Swaps in a minibinder against a viral macro domain-containing protein

The target was a viral macro domain-containing protein: MKTVQGNLIDMAERGEFDIIIHGANIHNTMGSGIAGEIRRRIPSMVEVDCMTVAGDIRKLGTFTLADTGFVSQTGNPDFYTVMGVNLYTQATIGQPGNNVDYDGLARGLYQLNLMFIDFDVQPKIGIPKIGAGLGGGDWTRIRAIIESIGFKDITYVEFTG

The starting minibinder was: MLEEKMEKIVDKYGQKLDDEELKELYEEFKELLKEFIKEEGFPKLSARILQAYANITAEYNNR

The two are predicted to dock like this:
């Protein structure tokens, strides 16, 4: 998986990806970190998240999709705008230790990639450090899961600001 | 045409379906989406219709 330094949302706004993915809790909150930035800058991702039932454990391993409204500039003829993905990976918020459902992470990403395979599309995907930080997830393990899915063009954008 | 067929699938999904009915609906939706993408491309279809497809796929895989 390629790593670059930058701000994922800035890069998405400039059209540098066809799809961005972040890890979300199941409680319909986007308060801090990249989720807070998404809440401020990409209201459509909040809107689709808020259409789900808060706290529903069945959301783990699923996702919601939104048109960010940013124009994609990757040259991919299949994408005019950048799509945003809320990937539901956390049933708990701020508990000691790990809050990340690794199995849900794998299931949700697998289903997303199957959709790309089914429709013969190859989006350029940008991601943050999904599940690491307040989620308490082990980034080495999370990165290994992400790499095992088989996405054709995925970039980890490491925030350095 | 293709949009109307996809709207009918979304309507059927809103009904209570048994496992075989859901499988048939899922396979039909997948084929219509492939046809639409081949004819029109991915662009304006992607978020709303893909979300419906993702929801149907998730239910199918969870049964």
């Amino acid at each position: 998986m390629k790593t670059v330094q930058g701000n994922l949302i800035d890069m998405a706004e400039r059209g540098e990806f066809d799809i961005i993915i972040h890890g979300a809790n199941i409680h319909n909150t986007m308060g801090s970190g990249i989720a807070g930035e998404i809440r401020r800058r990409i209201p459509s991702m909040v809107e689709v998240d808020c259409m789900t039932v808060a706290g529903d454990i069945r959301k783990l391993g699923t996702f919601t999709l939104a048109d960010t409204g940013f124009v994609s500039q990757t040259g991919n003829p299949d994408f005019y705008t950048v799509m945003g993905v809320n990937l539901y990976t956390q049933a708990t918020i701020g508990q000691p230790g790990n809050n990340v459902d690794y199995d849900g992470l794998a299931r949700g990403l697998y289903q997303l990639n199957l959709m790309f395979i089914d429709f013969d599309v190859q989006p350029k995907i940008g991601i943050p450090k999904i599940g690491a930080g307040l989620g308490g997830g082990d980034w080495t393990r999370i990165r290994a899961i992400i790499e095992s899915i088989g996405f054709k063009d995925i970039t980890y954008v490491e925030f350095t600001g | 045409m293709l949009e109307e067929k996809m709207e009918k699938i979304v309507d059927k999904y809103g009904q209570k379906l048994d496992d075989e009915e859901l499988k048939e609906l899922y396979e039909e939706f997948k084929e219509l989406l492939k046809e639409f993408i081949k004819e029109e491309g991915f662009p304006k279809l992607s978020a709303r219709i893909l979300q419906a497809y993702a929801n149907i796929t998730a239910e199918y895989n969870n049964r």

All structures and binding effects described here were computed rather than measured.

The first variant carried F42W, in the binder's loop between helices 2 and 3. The starting design had no reliable placement on the target, so F42 had no contacts to assign. The variant was predicted to gain a great deal of affinity and became the running best. W42 lay against target D78, F79, M115, F116 and F119, with a backbone-to-backbone hydrogen bond to D78. The larger ring probably anchored the binder on this mostly hydrophobic patch.

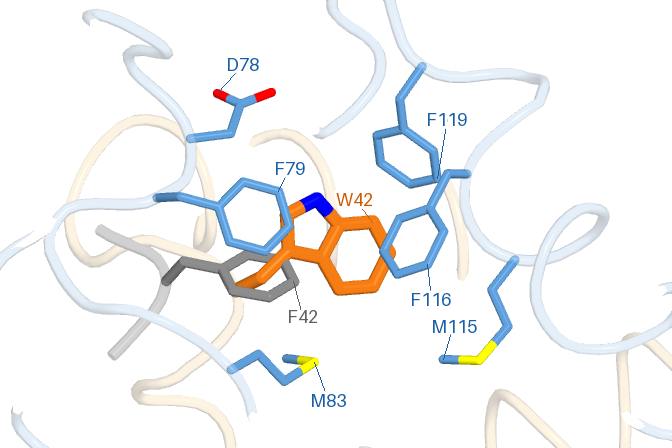
F42W, with the old binder laid onto the new pose, the old side chain gray, the new one orange, and target residues including F79, M115, F116 and F119 blue. Each close-up shows one of several predicted models, with close polar atoms joined by dashes; the discussion ignores those that don't recur across predictions.

Next came K38Y+Q51H. In helix 2, the backbone of K38 had hydrogen-bonded to target Y80, while Q51 in helix 3 had bonded to the backbone of target F63. For binding, the pair was predicted to be severely detrimental. Y38 found no lasting partner, H51 only grazed target T64, and binder Y53 came off target F119. The lost hydrogen bonds may explain this, though either swap could have been responsible.

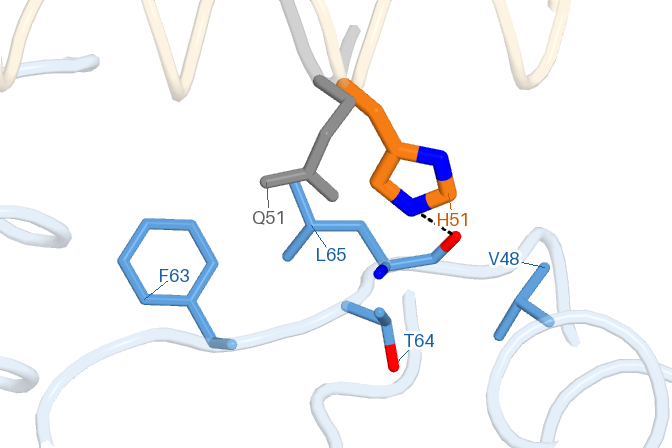
Q51H, with target V48, F63, T64 and L65.

I37V+W42Y changed the new tryptophan along with I37 of helix 2, which had rested on target D78 and F119. The likely effect, as modelled, was much weaker binding. The binder could no longer be placed reliably. Both swaps shrank side chains that met target F119, presumably leaving too little hydrophobic surface to hold it.

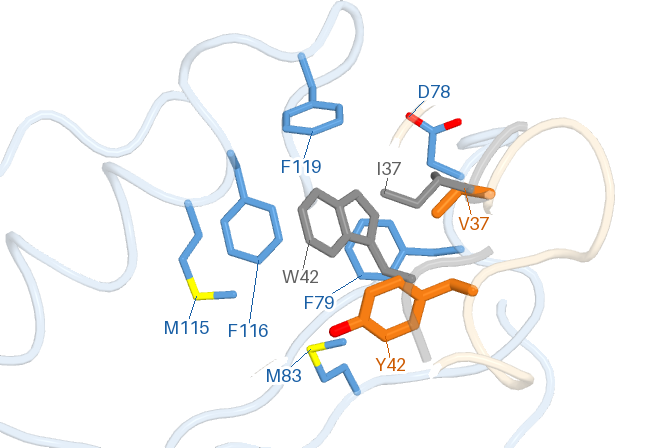
I37V+W42Y, laid onto the earlier design's pose, with target residues including D78, F79, M115 and F119.

G14K+K16E+S46T altered a helix 1 position and two loop positions, none in sustained contact with the target. Following these swaps, predicted binding was sharply reduced. The new residues stayed clear too, but binder Y26, K30 and Y53 picked up target D118, while binder L50 and A54 left target M83 and M115, respectively. The swaps may have acted indirectly, through the binder's shape.

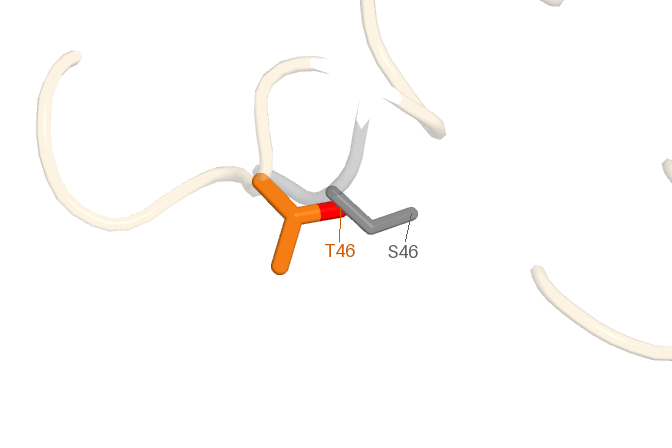
S46T, with no target residue near enough to draw.

In E40I+G41R+A58Y, the old E40 and G41, where helix 2 runs into the loop, had brushed target Y80, with G41 also near target D78. A58 in helix 3 had sat against target Q111. The modelling suggested that the trio greatly weakened binding. No dependable pose remained. Added bulk or the loss of a flexible glycine might have done it, but the causes could not be separated here.

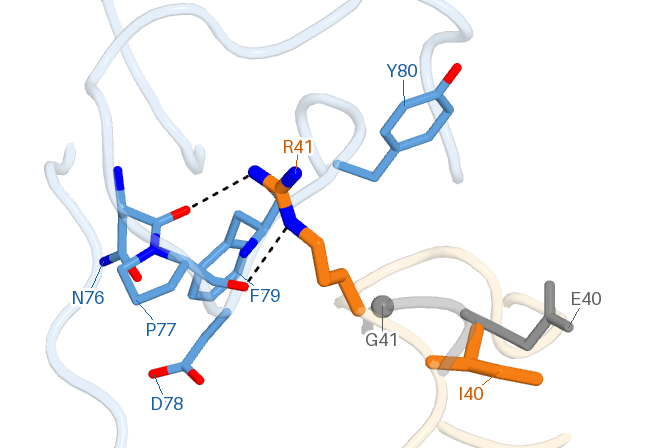
E40I+G41R, with target N76, P77, D78, F79 and Y80.

K44H replaced a binder loop lysine that had formed a salt bridge with target D67. Relative to the running best, computed affinity decreased. H44 made only glancing contact with target Y80. Histidine is shorter and mostly uncharged, so it probably could not stand in for lysine opposite the aspartate.

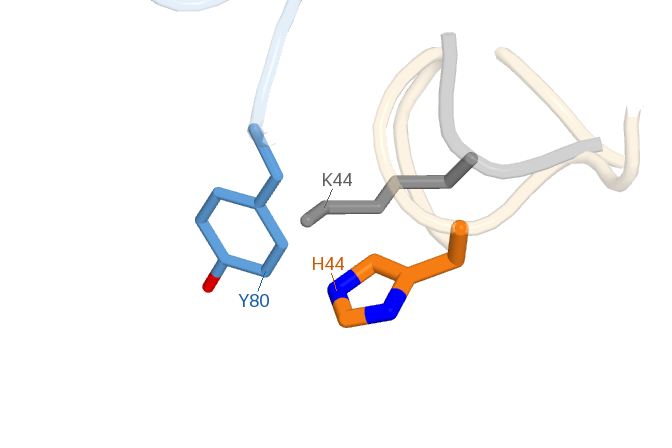
K44H, with the old binder laid onto the new pose and target Y80 drawn.

E40I was then tried alone, removing the glutamate that had skimmed target Y80. This variant was expected to lose a great deal of affinity. I40 had no stable contact, the binder shifted, and its L50 and A54 came away from target M83 and M115. A hydrophobic, beta-branched residue may have suited the end of helix 2 poorly, disturbing the adjoining loop.

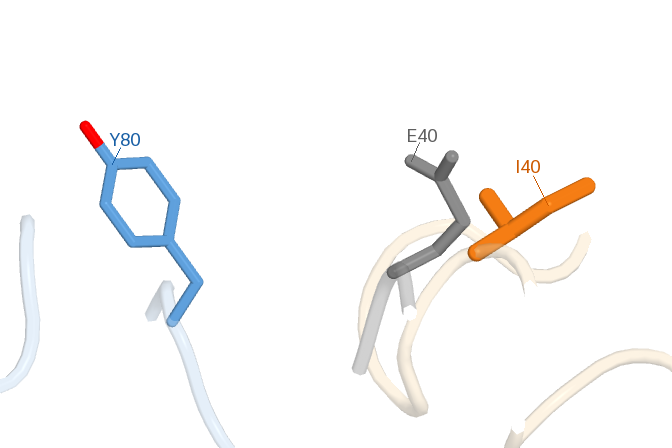
E40I, with target Y80.

P43G+L45V+A54G changed the loop and helix 3 together. P43 had lain against target D67, F79, T81 and M83, L45 had no regular partner, and A54 had met target F63 and M115. The combination was predicted to be beneficial for binding, and it joined F42W in the running best. G43 made a backbone-to-backbone hydrogen bond with target T81, V45 lightly touched target D67, T81 and M83, and G54 grazed target M115. In this design, binder W42 had left target D78 and F79, and helix 2 engaged target D118 through V121. A more flexible loop may have let the binder reseat, though no swap could be credited alone.

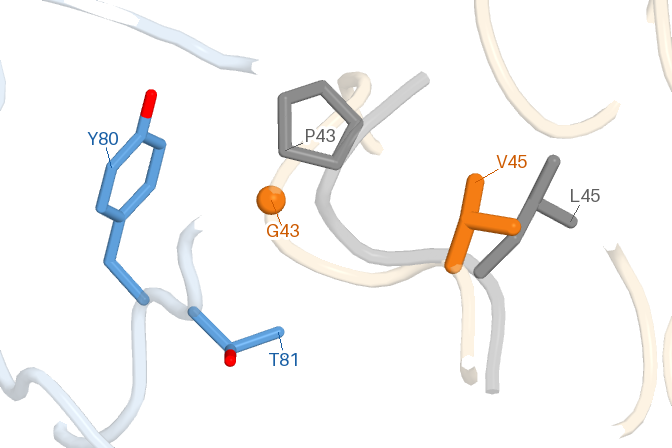
P43G+L45V, with the old binder laid onto the new pose and target Y80 and T81 drawn.

V45H replaced that loop valine, with its light contacts to target D67, T81 and M83. The predicted effect was far weaker binding. H45 held no contact and the pose moved. Binder W42 returned to target D78 and F79, while binder K30, I37 and K38 lost their respective links to target D118, V121 and D120. The bulkier, more polar ring apparently did not fit the reseated loop.

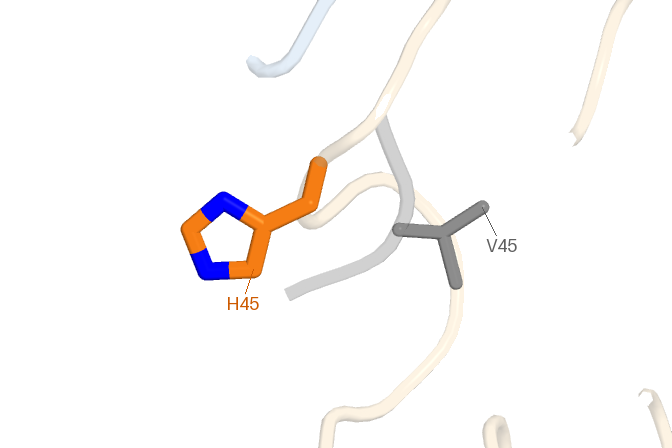
V45H, with the old binder laid onto the new pose and no target residue close enough to draw.

D11E lengthened a helix 1 side chain that had made no persistent contact with the target. Following the swap, modelled binding was essentially unaltered, and the running best stood. E11 also stayed off the interface and kept the same charge, which probably explains the indifference.

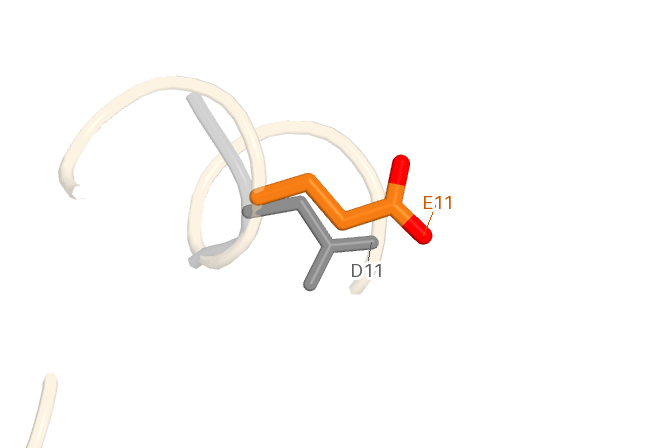
D11E, with no target residue within drawing range.

S46T+T57V changed a loop serine that had brushed target D67 and M83, and a helix 3 threonine resting on target L114 and M115. The prediction was that the pair left binding about unchanged, and it was not kept. T46 made the same light contacts, while V57 retained only target L114. Binder A47 lost its packing against target D67, and binder Q51 and Y53 lost hydrogen bonds to the target backbone. The contacts did not explain why this cost so little.

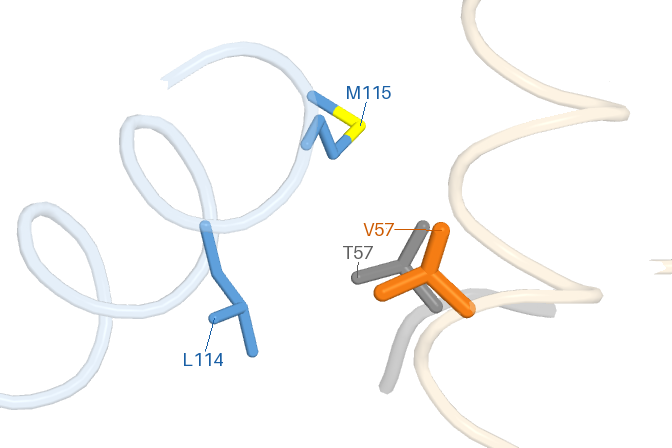
T57V, with target L114 and M115.

In K30W+G54L, the helix 2 lysine had formed a salt bridge with target D118 and leaned on target F119, while G54 had just reached target M115. Predicted affinity fell against the running best. W30 still met target F119 but traded the salt bridge for a hydrogen bond to the target's D118 backbone, and L54 contacted target F63 and M115. Binder K38 also lost its salt bridge, and binder A47 some packing. The added bulk seemingly did not repay these losses.

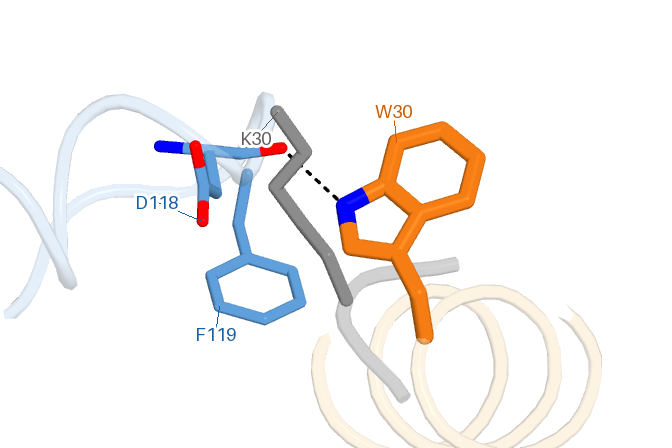
K30W, with target D118 and F119.

K8E reversed a charge on helix 1, where the lysine had no lasting target partner. The variant was predicted to keep roughly the affinity of the running best and was not carried forward. E8 made no stable contact either, so its charge was probably too remote to matter.

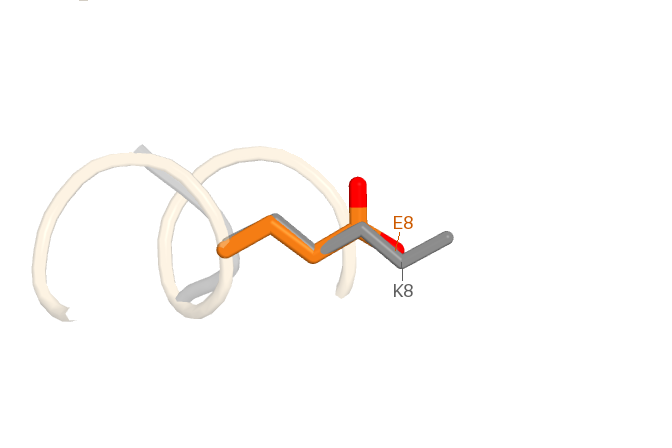
K8E, with no target residue near enough to show.

A47F enlarged a helix 3 alanine that had nestled against target L65, A66, D67 and M83, its backbone hydrogen-bonded to D67. For modelled binding, the swap was highly detrimental. The binder shifted, and F47 landed on target M51, T52 and T64. Despite some new contacts elsewhere, binder I37, K38 and W42 lost their respective holds on target V121, D120 and D18. The alanine's niche most likely had no room for a ring.

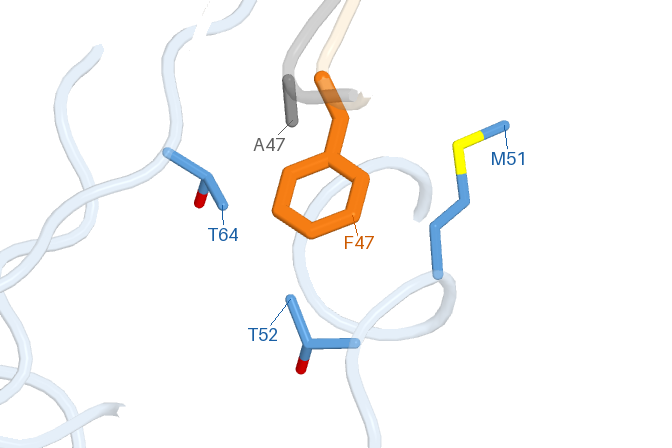
A47F, with the old binder laid onto the new pose and target M51, T52 and T64 drawn.

M1S+N61E changed both ends of the binder. M1 had no regular contact, and N61 in helix 3 had lain against target L114. The computed effect was stronger binding, and both swaps entered the running best. S1 stayed free, E61 still met target L114, and binder N62 gained a hydrogen bond to target Q111. Glutamate favors helices more than asparagine does and may have steadied this end, although neither swap was tested alone.

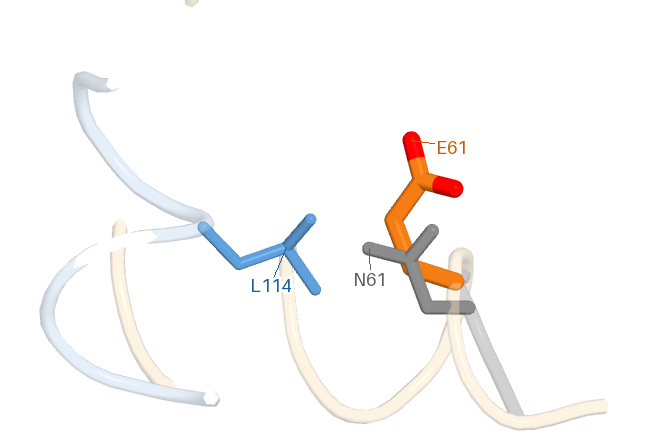
N61E, with target L114.

E40N revisited the end of helix 2, where the glutamate by now had no sustained target contact. Following this swap, predicted binding was about the same, and the running best was retained. N40 also made no lasting contact, and the bond from binder N62 to target Q111 disappeared, which argued against that bond being decisive. Set beside E40I, this suggested that polarity or backbone preference mattered here more than charge, though the two were tried in different backgrounds.

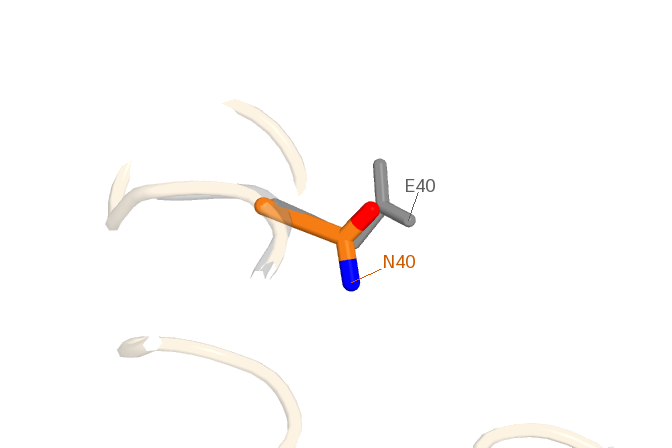
E40N, with no target residue close enough to draw.

Q51G+Y53L altered two helix 3 residues. Q51 had lain against target L65 and hydrogen-bonded to its backbone, while Y53 had covered target M115 and F119 and bonded to the M115 backbone. With the running best as reference, expected affinity decreased. G51 lost contact, and L53 kept the packing without the hydrogen bond. Binder K44 gained a bond to the backbone of target F79, but binder A47 lost contacts with target L65, A66 and D67. The two original side chains probably helped hold the helix in register.

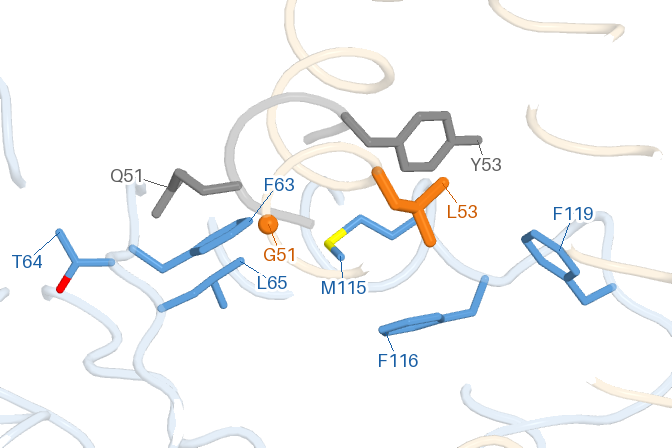
Q51G+Y53L, with target residues including L65, M115 and F119.

The best design overall carried F42W+P43G+L45V+A54G+M1S+N61E. It had a confidently modelled interface and was predicted to bind far better than the start: SLEEKMEKIVDKYGQKLDDEELKELYEEFKELLKEFIKEEGWGKVSARILQAYGNITAEYENR

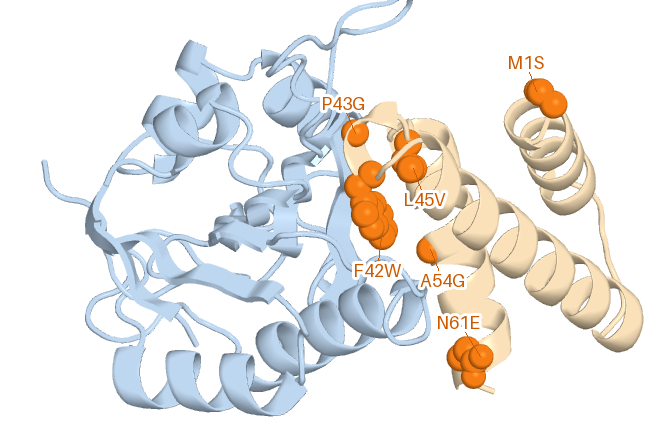
The whole final complex, with the target pale blue, the binder pale orange and the side chains that differ from the start as orange spheres.

The predictions favored a binder that covered the target's hydrophobic L65, M83, L114, M115, F116 and F119 with helices 2 and 3 and the loop between them. The clearest preference was for tryptophan at binder position 42, which ended up against target D18, F116, F119, Q122 and P123, hydrogen-bonded to the backbone of target V121. Binder L33, K34, I37 and Y53 gathered around target F119, while binder L50 and T57 covered target M115. Lysines at binder positions 30 and 38 paired with target D118 and D120, and binder Q51 and Y53 supplied hydrogen bonds to the target backbone.

Elsewhere on the binder, the predictions favored alanine at 47, a polar residue at 40 and, as a set, glycines at 43 and 54 with valine at 45. Serine at 1 and glutamate at 61 were favored as a pair, while positions 8 and 11 tolerated glutamate. They disfavored an aromatic ring at 47, histidine at 44 or 45, isoleucine at 40, and combinations that shrank 37 and 42, removed the lysine salt bridges or replaced the glutamine at 51.